Scientist: A tryptophan sits amid the mostly helical site on our target, a pentatricopeptide repeat-containing protein from Sesamum. The binder is a nanobody, numbered sequentially along its chain.

Target: MINQGLRPDVVTYNNLISGLCKMQRIQEAYNLFEKLESEGVRPDTITYNILIGYYCKAGLFEQAYALLDRGVASGLTPNTVTWHILVTNLLKRVTRRVEYRSDLN

Starting nanobody: QVQLQESGGGLVQAGGSLRLSCAASGNTGSIDFRGWYRQAPGKEREFVAGIIRSFRGYADSVKGRFTISRDNAKNTVYLQMNSLKPEDTAVYYCAAVVLEPERVYWGQGTQVTVSS

Modelled complex:
Amino acid sequence: MINQGLRPDVVTYNNLISGLCKMQRIQEAYNLFEKLESEGVRPDTITYNILIGYYCKAGLFEQAYALLDRGVASGLTPNTVTWHILVTNLLKRVTRRVEYRSDLN
Amino acid sequence: QVQLQESGGGLVQAGGSLRLSCAASGNTGSIDFRGWYRQAPGKEREFVAGIIRSFRGYADSVKGRFTISRDNAKNTVYLQMNSLKPEDTAVYYCAAVVLEPERVYWGQGTQVTVSS
């Protein structure tokens, strides 16, 4: 089937990638991300934040860090949302409560 | 287990500078994240700056004024705070996150007070 004559923009790809991630189809989401780049559509910070977030939720932090590296190499600067995603998922992975108790140390 | 000790806080006039230090000791080889949070009275603790691997990140409110750096030989992370404003007044906490075992470690905090 012919494409609709217009290349999907980054917003369209971001929505599709997010939808696949929500259905826990992360490999398909990554494949779509790779297709976006091969078609000359530049991923934006939202694209990377979506993928980084879902890799972190799955505990795949090395893959999330690799995506961060790739985004920076492409000229993107991680924003406050990027760092919130990374830190929040790291903290959720370990514990939601941090107790300052001297008797626990 | 990781222990974190902040130092370098204090009282400074607006426009001034401070450098915070966070020394880590114990089993530091598997730390994935080092960073700084702050908590002003009546507010929730908020992210200030962090390091993951070679990447540094900053809250929008501190970009261009604060610089995070690391000295691996001393297991110490620094926060250089320039052009300080009264709204930067807070207790600053350093944090370290380890994924194996999965733990977050906090320092005791250091007070930064910026007067007008």
């Amino acid at each position: 089937m012919i494409n609709q004559g217009l290349r999907p923009d980054v917003v369209t790809y971001n929505n599709l990638i997010s939808g696949l991630c929500k259905m826990q189809r992360i490999q398909e989401a990554y494949n779509l991300f790779e297709k976006l780049e091969s078609e000359g559509v530049r991923p934006d910070t939202i694209t990377y934040n979506i993928l980084i977030g879902y890799y972190c939720k799955a505990g795949l932090f090395e893959q999330a860090y690799a995506l961060l590296d790739r985004g920076v190499a492409s000229g993107l600067t991680p924003n406050t949302v990027t760092w919130h995603i990374l830190v929040t998922n790291l903290l959720k992975r370990v514990t939601r409560r941090v107790e300052y108790r001297s008797d626990l140390n | 287990q990781v222990q974190l000790q902040e130092s370098g806080g204090g009282l400074v006039q607006a426009g001034g500078s401070l450098r915070l230090s966070c020394a880590a000791s114990g089993n530091t080889g598997s730390i994935d994240f080092r960073g700084w949070y702050r908590q002003a009275p009546g507010k929730e603790r908020e992210f200030v700056a962090g390091i993951i691997r070679s990447f540094r990140g900053y809250a929008d409110s501190v970009k261009g004024r604060f610089t995070i750096s690391r000295d691996n030989a001393k297991n110490t992370v620094y926060l250089q705070m320039n052009s300080l404003k009264p709204e930067d007044t807070a207790v600053y906490y350093c944090a370290a996150v380890v994924l194996e075992p999965e733990r977050v470690y906090w320092g005791q905090g250091t007070q930064v007070t910026v007067s007008s």

How do they meet?

Colleague: The binder's F33, F47 and I52 gather around that tryptophan, W83. CDR2 also reaches the target's Y65, L68 and D69, while CDR3 lies against F61, L90, R93 and V94. All structures and outcomes here are computed, and none has been measured.

Scientist: Taking the best design so far as the parent sequence each time, does D32S/L99N strengthen or weaken the complex?

Colleague: Neither, by prediction, so the parent sequence stays. In CDR1, S32 settles against the target's Y65, which aspartate only grazes. In CDR3, N99 gives up leucine's contacts with F61 and L90. Gain and loss may cancel.

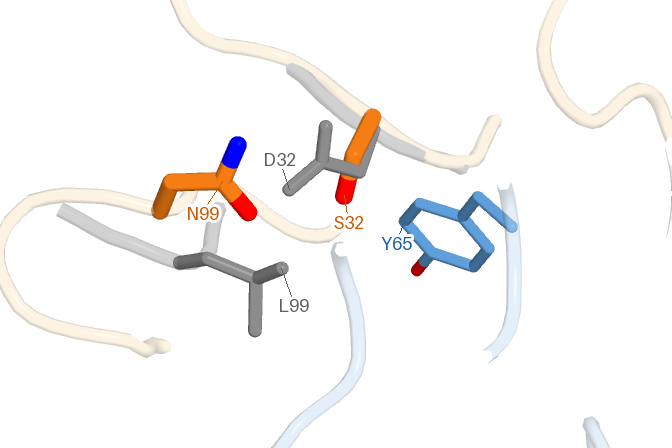
D32S/L99N near the target's Y65, with old side chains gray, new ones orange and target residues blue. In every panel, a dashed line is a polar contact in that particular model; the text follows the consensus of the predictions, so the two can differ.

Scientist: Is F33L/G50R an improvement?

Colleague: No, it's a predicted step backward, with no reliable placement on the target. Leucine removes a ring lying against the target's W83 and V87, while arginine adds bulk in CDR2 beside W83. Either could be responsible.

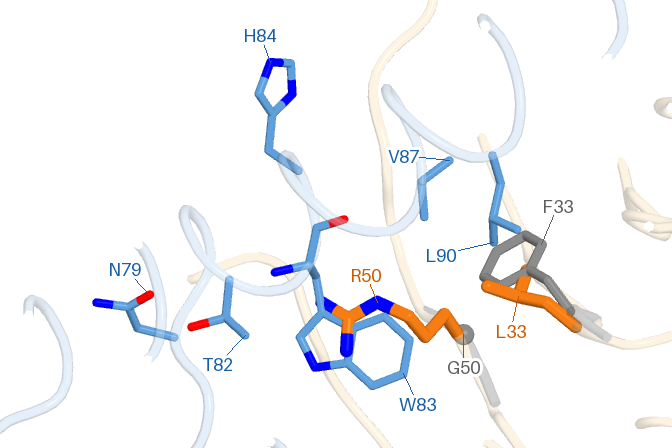
F33L/G50R with the target's W83, V87 and L90.

Scientist: Does G50R/Y58F/E102L bind less well than the parent sequence?

Colleague: Yes, less well in the prediction, and its position is uncertain. Besides enlarging residue 50, it strips a hydroxyl from CDR2 near the target's T80 and removes the glutamate in CDR3 that pairs with R93. Their effects can't be separated.

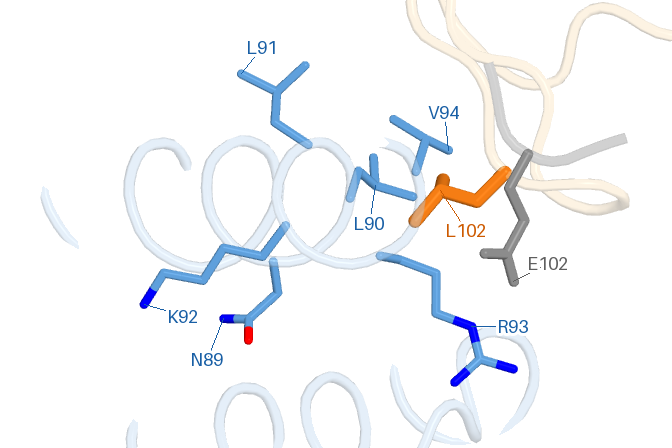
E102L with the target's R93 and V94.

Scientist: Does G57K/L99R/P101E strengthen the binder's hold?

Colleague: Yes, predicted binding is far stronger, and this becomes the parent sequence. In CDR2, K57 lies along the target's T80 and W83, where glycine offers almost nothing. R99 keeps the F61 and L90 contacts and adds a salt bridge to E62, while E101 makes no lasting contact. The binder also shifts, letting its D32 hydrogen-bond to Y65, so no single mutation can take the credit.

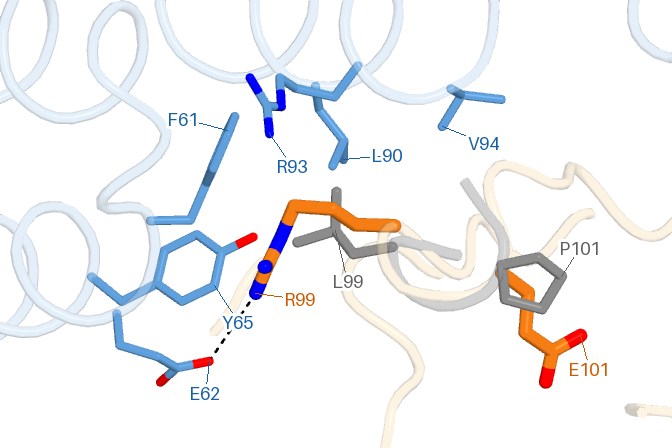
L99R/P101E with the target's F61, E62 and L90.

Scientist: What's your best estimate for F33Y?

Colleague: It strengthens binding, by this estimate, and is carried forward. Both rings rest against the target's W83. Tyrosine keeps the aromatic surface and adds a hydroxyl, but the contacts don't explain the gain.

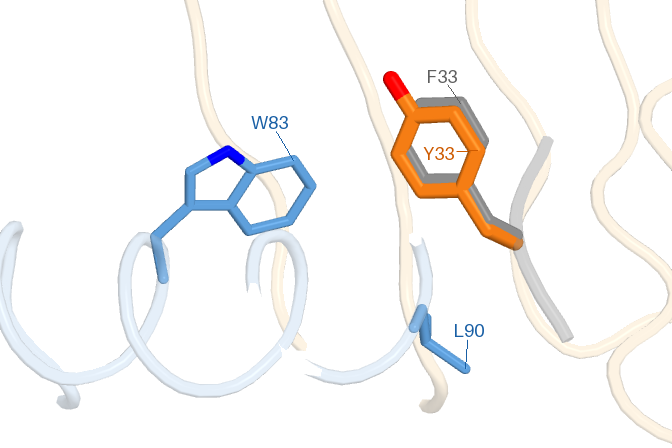
F33Y with the target's W83 and L90.

Scientist: Does G50R alone strengthen or weaken the complex?

Colleague: It weakens the modelled complex. The arginine forms a salt bridge with the target's D69, but the binder sits differently. I infer that the original arrangement lacks room beside W83, and the new bridge doesn't make up for moving.

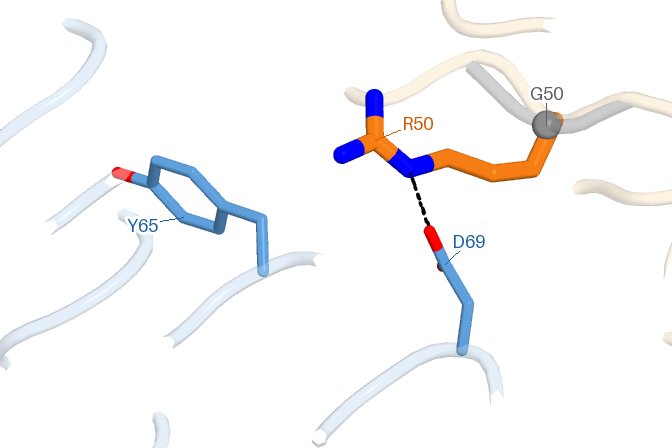
G50R with the target's Y65 and D69.

Scientist: Is Y33K/F55L an improvement?

Colleague: No, it's predicted to be far worse, with no dependable binding position. Both mutations remove rings touching the target's W83, and in this parent sequence F55 of CDR2 also spans L68, P78, T82 and L86. A charged chain and a smaller leucine probably cover that surface poorly.

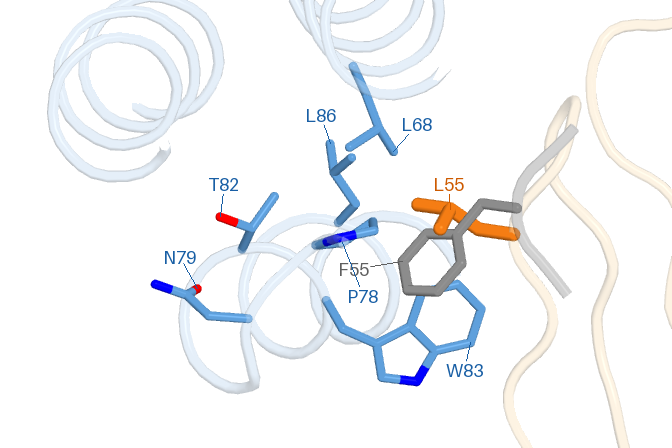
F55L with the target's L68, P78, W83 and L86.

Scientist: Does R53H bind less well?

Colleague: Yes, less well, as computed. In CDR2, arginine lies along the target's Y65 and L68 and forms a salt bridge with D69. Histidine keeps Y65 but offers D69 a hydrogen bond instead, and both it and the binder's F55 lose L68. Reach and charge both seem useful.

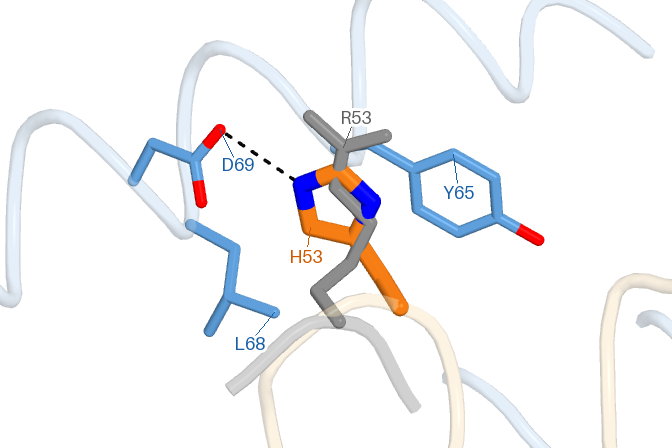
R53H with the target's Y65, L68 and D69.

Scientist: Does G50Y strengthen the hold?

Colleague: No, predicted binding gets far weaker, and the mutant has no clear placement. A ring might seem a natural partner for the target's W83, but as with arginine, there is probably too little space where glycine sits.

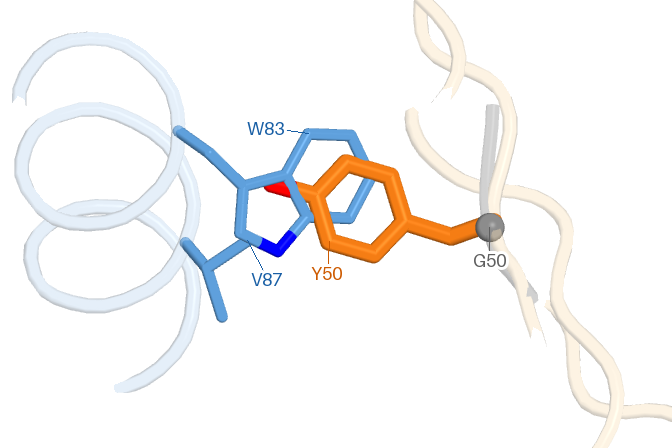
G50Y with the target's W83 and V87.

Scientist: How do you estimate R53S/R103K?

Colleague: It weakens binding, by this estimate. S53 and its neighbour S54 hydrogen-bond to the target's D69, but arginine's salt bridge and L68 contact are gone. Residue 103 in CDR3 only skims V94 either way, so I suspect position 53, which would fit the histidine result.

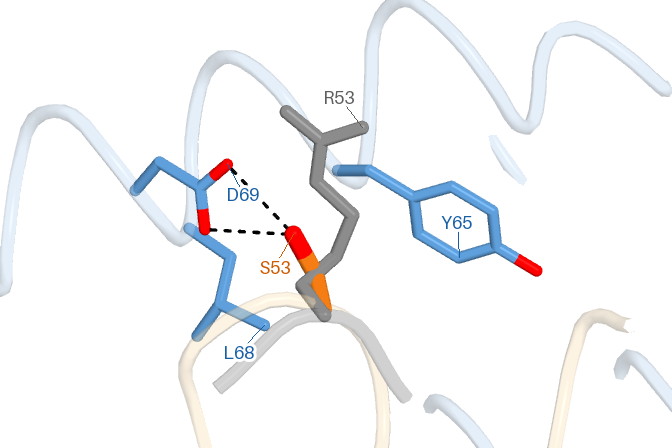
R53S with the target's Y65, L68 and D69.

Scientist: Does R53E/F55Q/V104R strengthen or weaken the complex?

Colleague: It weakens it greatly in the prediction, leaving the pose unresolved. Glutamate would put a negative charge by the target's D69, glutamine replaces the ring against L68 and L86, and arginine replaces a CDR3 valine touching V94. Any of these could hurt.

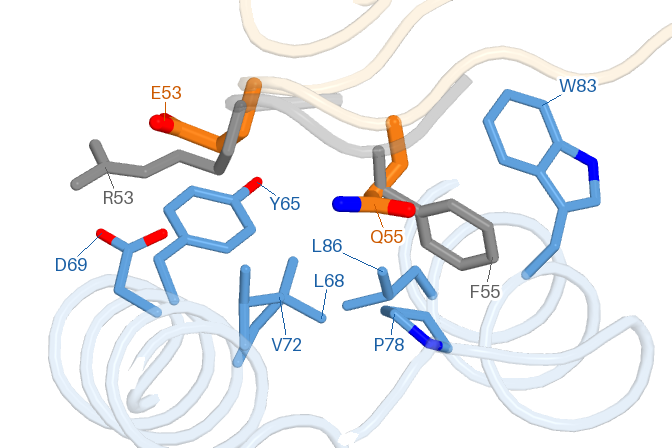
R53E/F55Q with the target's L68, D69, W83 and L86.

Scientist: Is F55I/K57L/V104L an improvement?

Colleague: No, it's a large predicted step backward. I55 keeps the target's L68, P78 and W83 but loses T82 and L86. L57 loses T80, and the binder's L104 only brushes V94. All are hydrophobic, so shape and reach may matter more than greasiness.

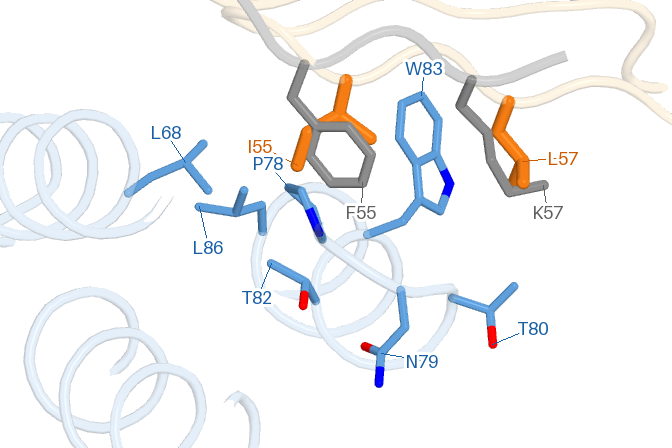
F55I/K57L with the target's T80, T82, W83 and L86.

Scientist: Does R99H bind less well?

Colleague: No, it's expected to bind about as well, and the parent sequence stays. Histidine keeps the target's F61 and R93 but loses L90 and the E62 salt bridge, while the binder's V97 picks up L90. That bridge looks dispensable.

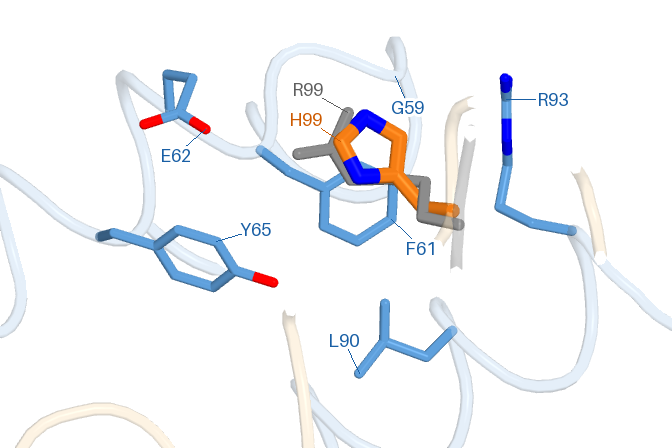
R99H with the target's F61, E62, L90 and R93.

Scientist: Does R53W strengthen the hold?

Colleague: No, modelled binding gets far weaker, without a trustworthy pose. Tryptophan cannot form a salt bridge with the target's D69, and its rigid rings may not fit where arginine threads past Y65 and L68.

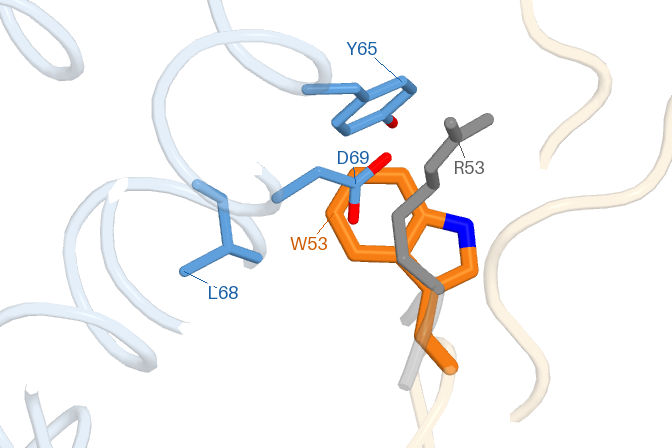
R53W with the target's Y65, L68 and D69.

Scientist: And your estimate for E102D?

Colleague: It weakens binding sharply, by this estimate. Glutamate rests against the target's R93, whereas aspartate, one carbon shorter, loses that contact and just grazes V94. The charge is unchanged, which points to reach, though the drop is large for so small a change.

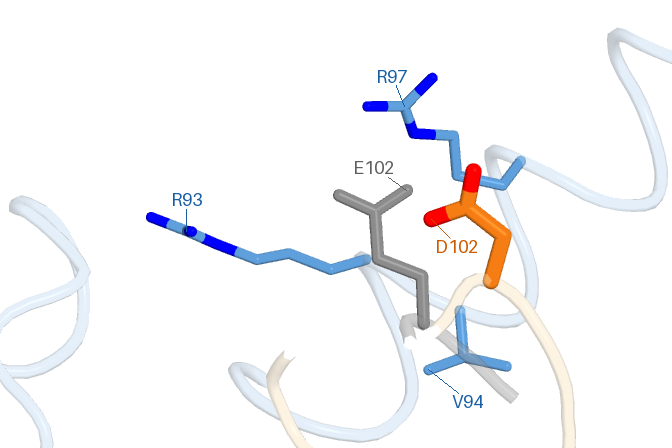
E102D with the target's R93, V94 and R97.

Scientist: Does R99L/E102R strengthen or weaken the complex?

Colleague: It's predicted to strengthen it, giving a new parent sequence. The restored L99 touches the target's F61, L90 and R93 without the E62 bridge. R102 reaches R97, despite sitting near the similarly charged R93. Length may outweigh charge there, but neither mutation is isolated.

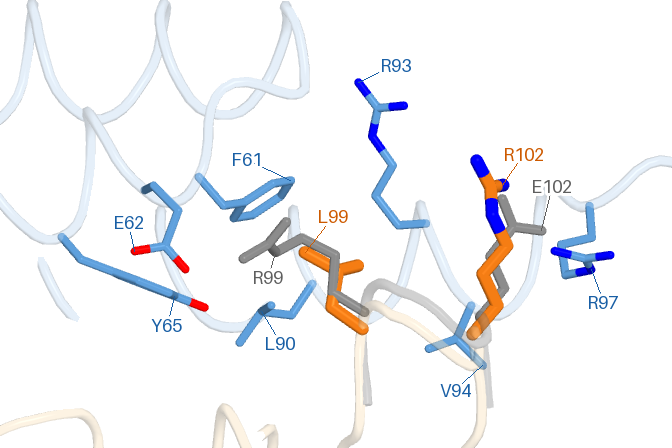
R99L/E102R with the target's F61, L90, R93 and R97.

Scientist: Is I52V/L99T/R103S an improvement?

Colleague: No, it's computed to be far worse, and no convincing pose emerges. Valine trims a CDR2 side chain lying against the target's W83 and L86, threonine shortens the one at F61 and L90, and serine replaces a peripheral arginine. Since position 99 tolerates other changes, I suspect I52V, without proof.

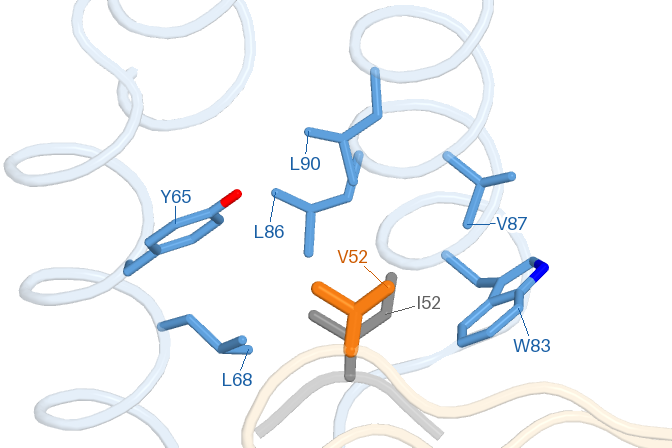
I52V with the target's W83 and L86.

Scientist: Does F55W bind less well?

Colleague: Yes, far less well by prediction. Tryptophan touches the same target residues as phenylalanine, while the binder's R53 loses L68. The larger ring may crowd its neighbour, though the contacts hardly explain so large a loss.

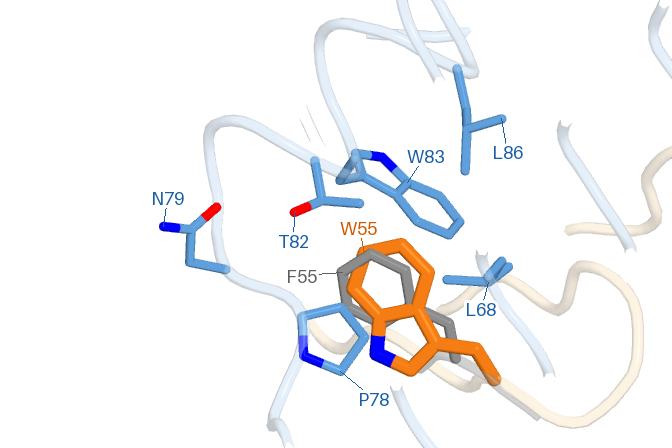
F55W with the target's L68, P78, W83 and L86.

Scientist: Does S54Y/V97R/R102F strengthen the hold?

Colleague: No, predicted binding gets far weaker. In CDR2, Y54 gains the target's L68 and V72. In CDR3, R97 hydrogen-bonds to N89 and the L86 backbone, and F102 meets F61 instead of the target's R97. But the binder shifts, its R53 losing L68 and its L99 losing L90 and R93. The new contacts apparently don't repay that displacement.

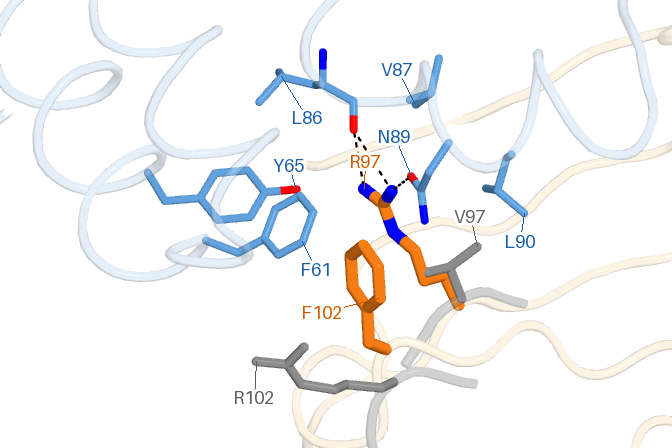
V97R/R102F with the target's F61, L86, N89 and L90.

Scientist: Which design comes out best overall?

Colleague: The one carrying F33Y/G57K/P101E/E102R, with leucine back at 99. It is predicted to bind far better than the start, with a confidently modelled interface.

Its sequence: QVQLQESGGGLVQAGGSLRLSCAASGNTGSIDYRGWYRQAPGKEREFVAGIIRSFRKYADSVKGRFTISRDNAKNTVYLQMNSLKPEDTAVYYCAAVVLEERRVYWGQGTQVTVSS

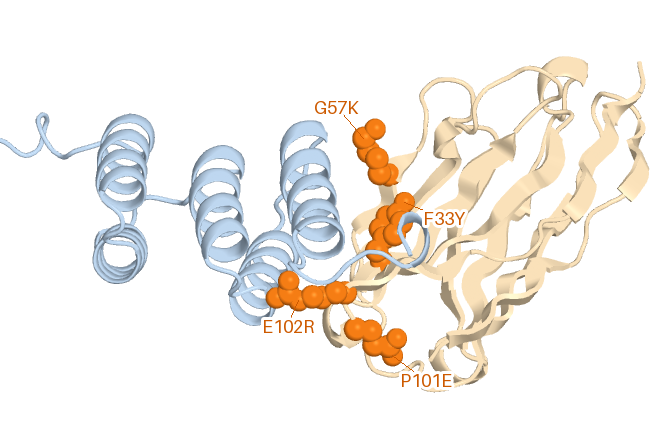
The whole final complex, with the target pale blue, the binder pale orange and side chains that differ from the start as orange spheres.

Scientist: So what does this target want from a binder?

Colleague: The predictions favor surrounding its W83 with the binder's Y33, F47, I52, F55 and K57, although several of these are never varied alone. Position 55 does best as phenylalanine, spanning the patch from L68 to L86. Position 53 suits arginine, long enough to lie along Y65 and L68 and charged to pair with D69.

In CDR3, they favor a long side chain at 102 reaching the target's arginines, and keep valine at 104 against V94. Leucine suits position 99, by F61 and L90, though there is latitude there. They argue against bulk at 50, tryptophan at 53 or 55, aspartate at 102, and trading away R53's salt bridge for hydrogen bonds.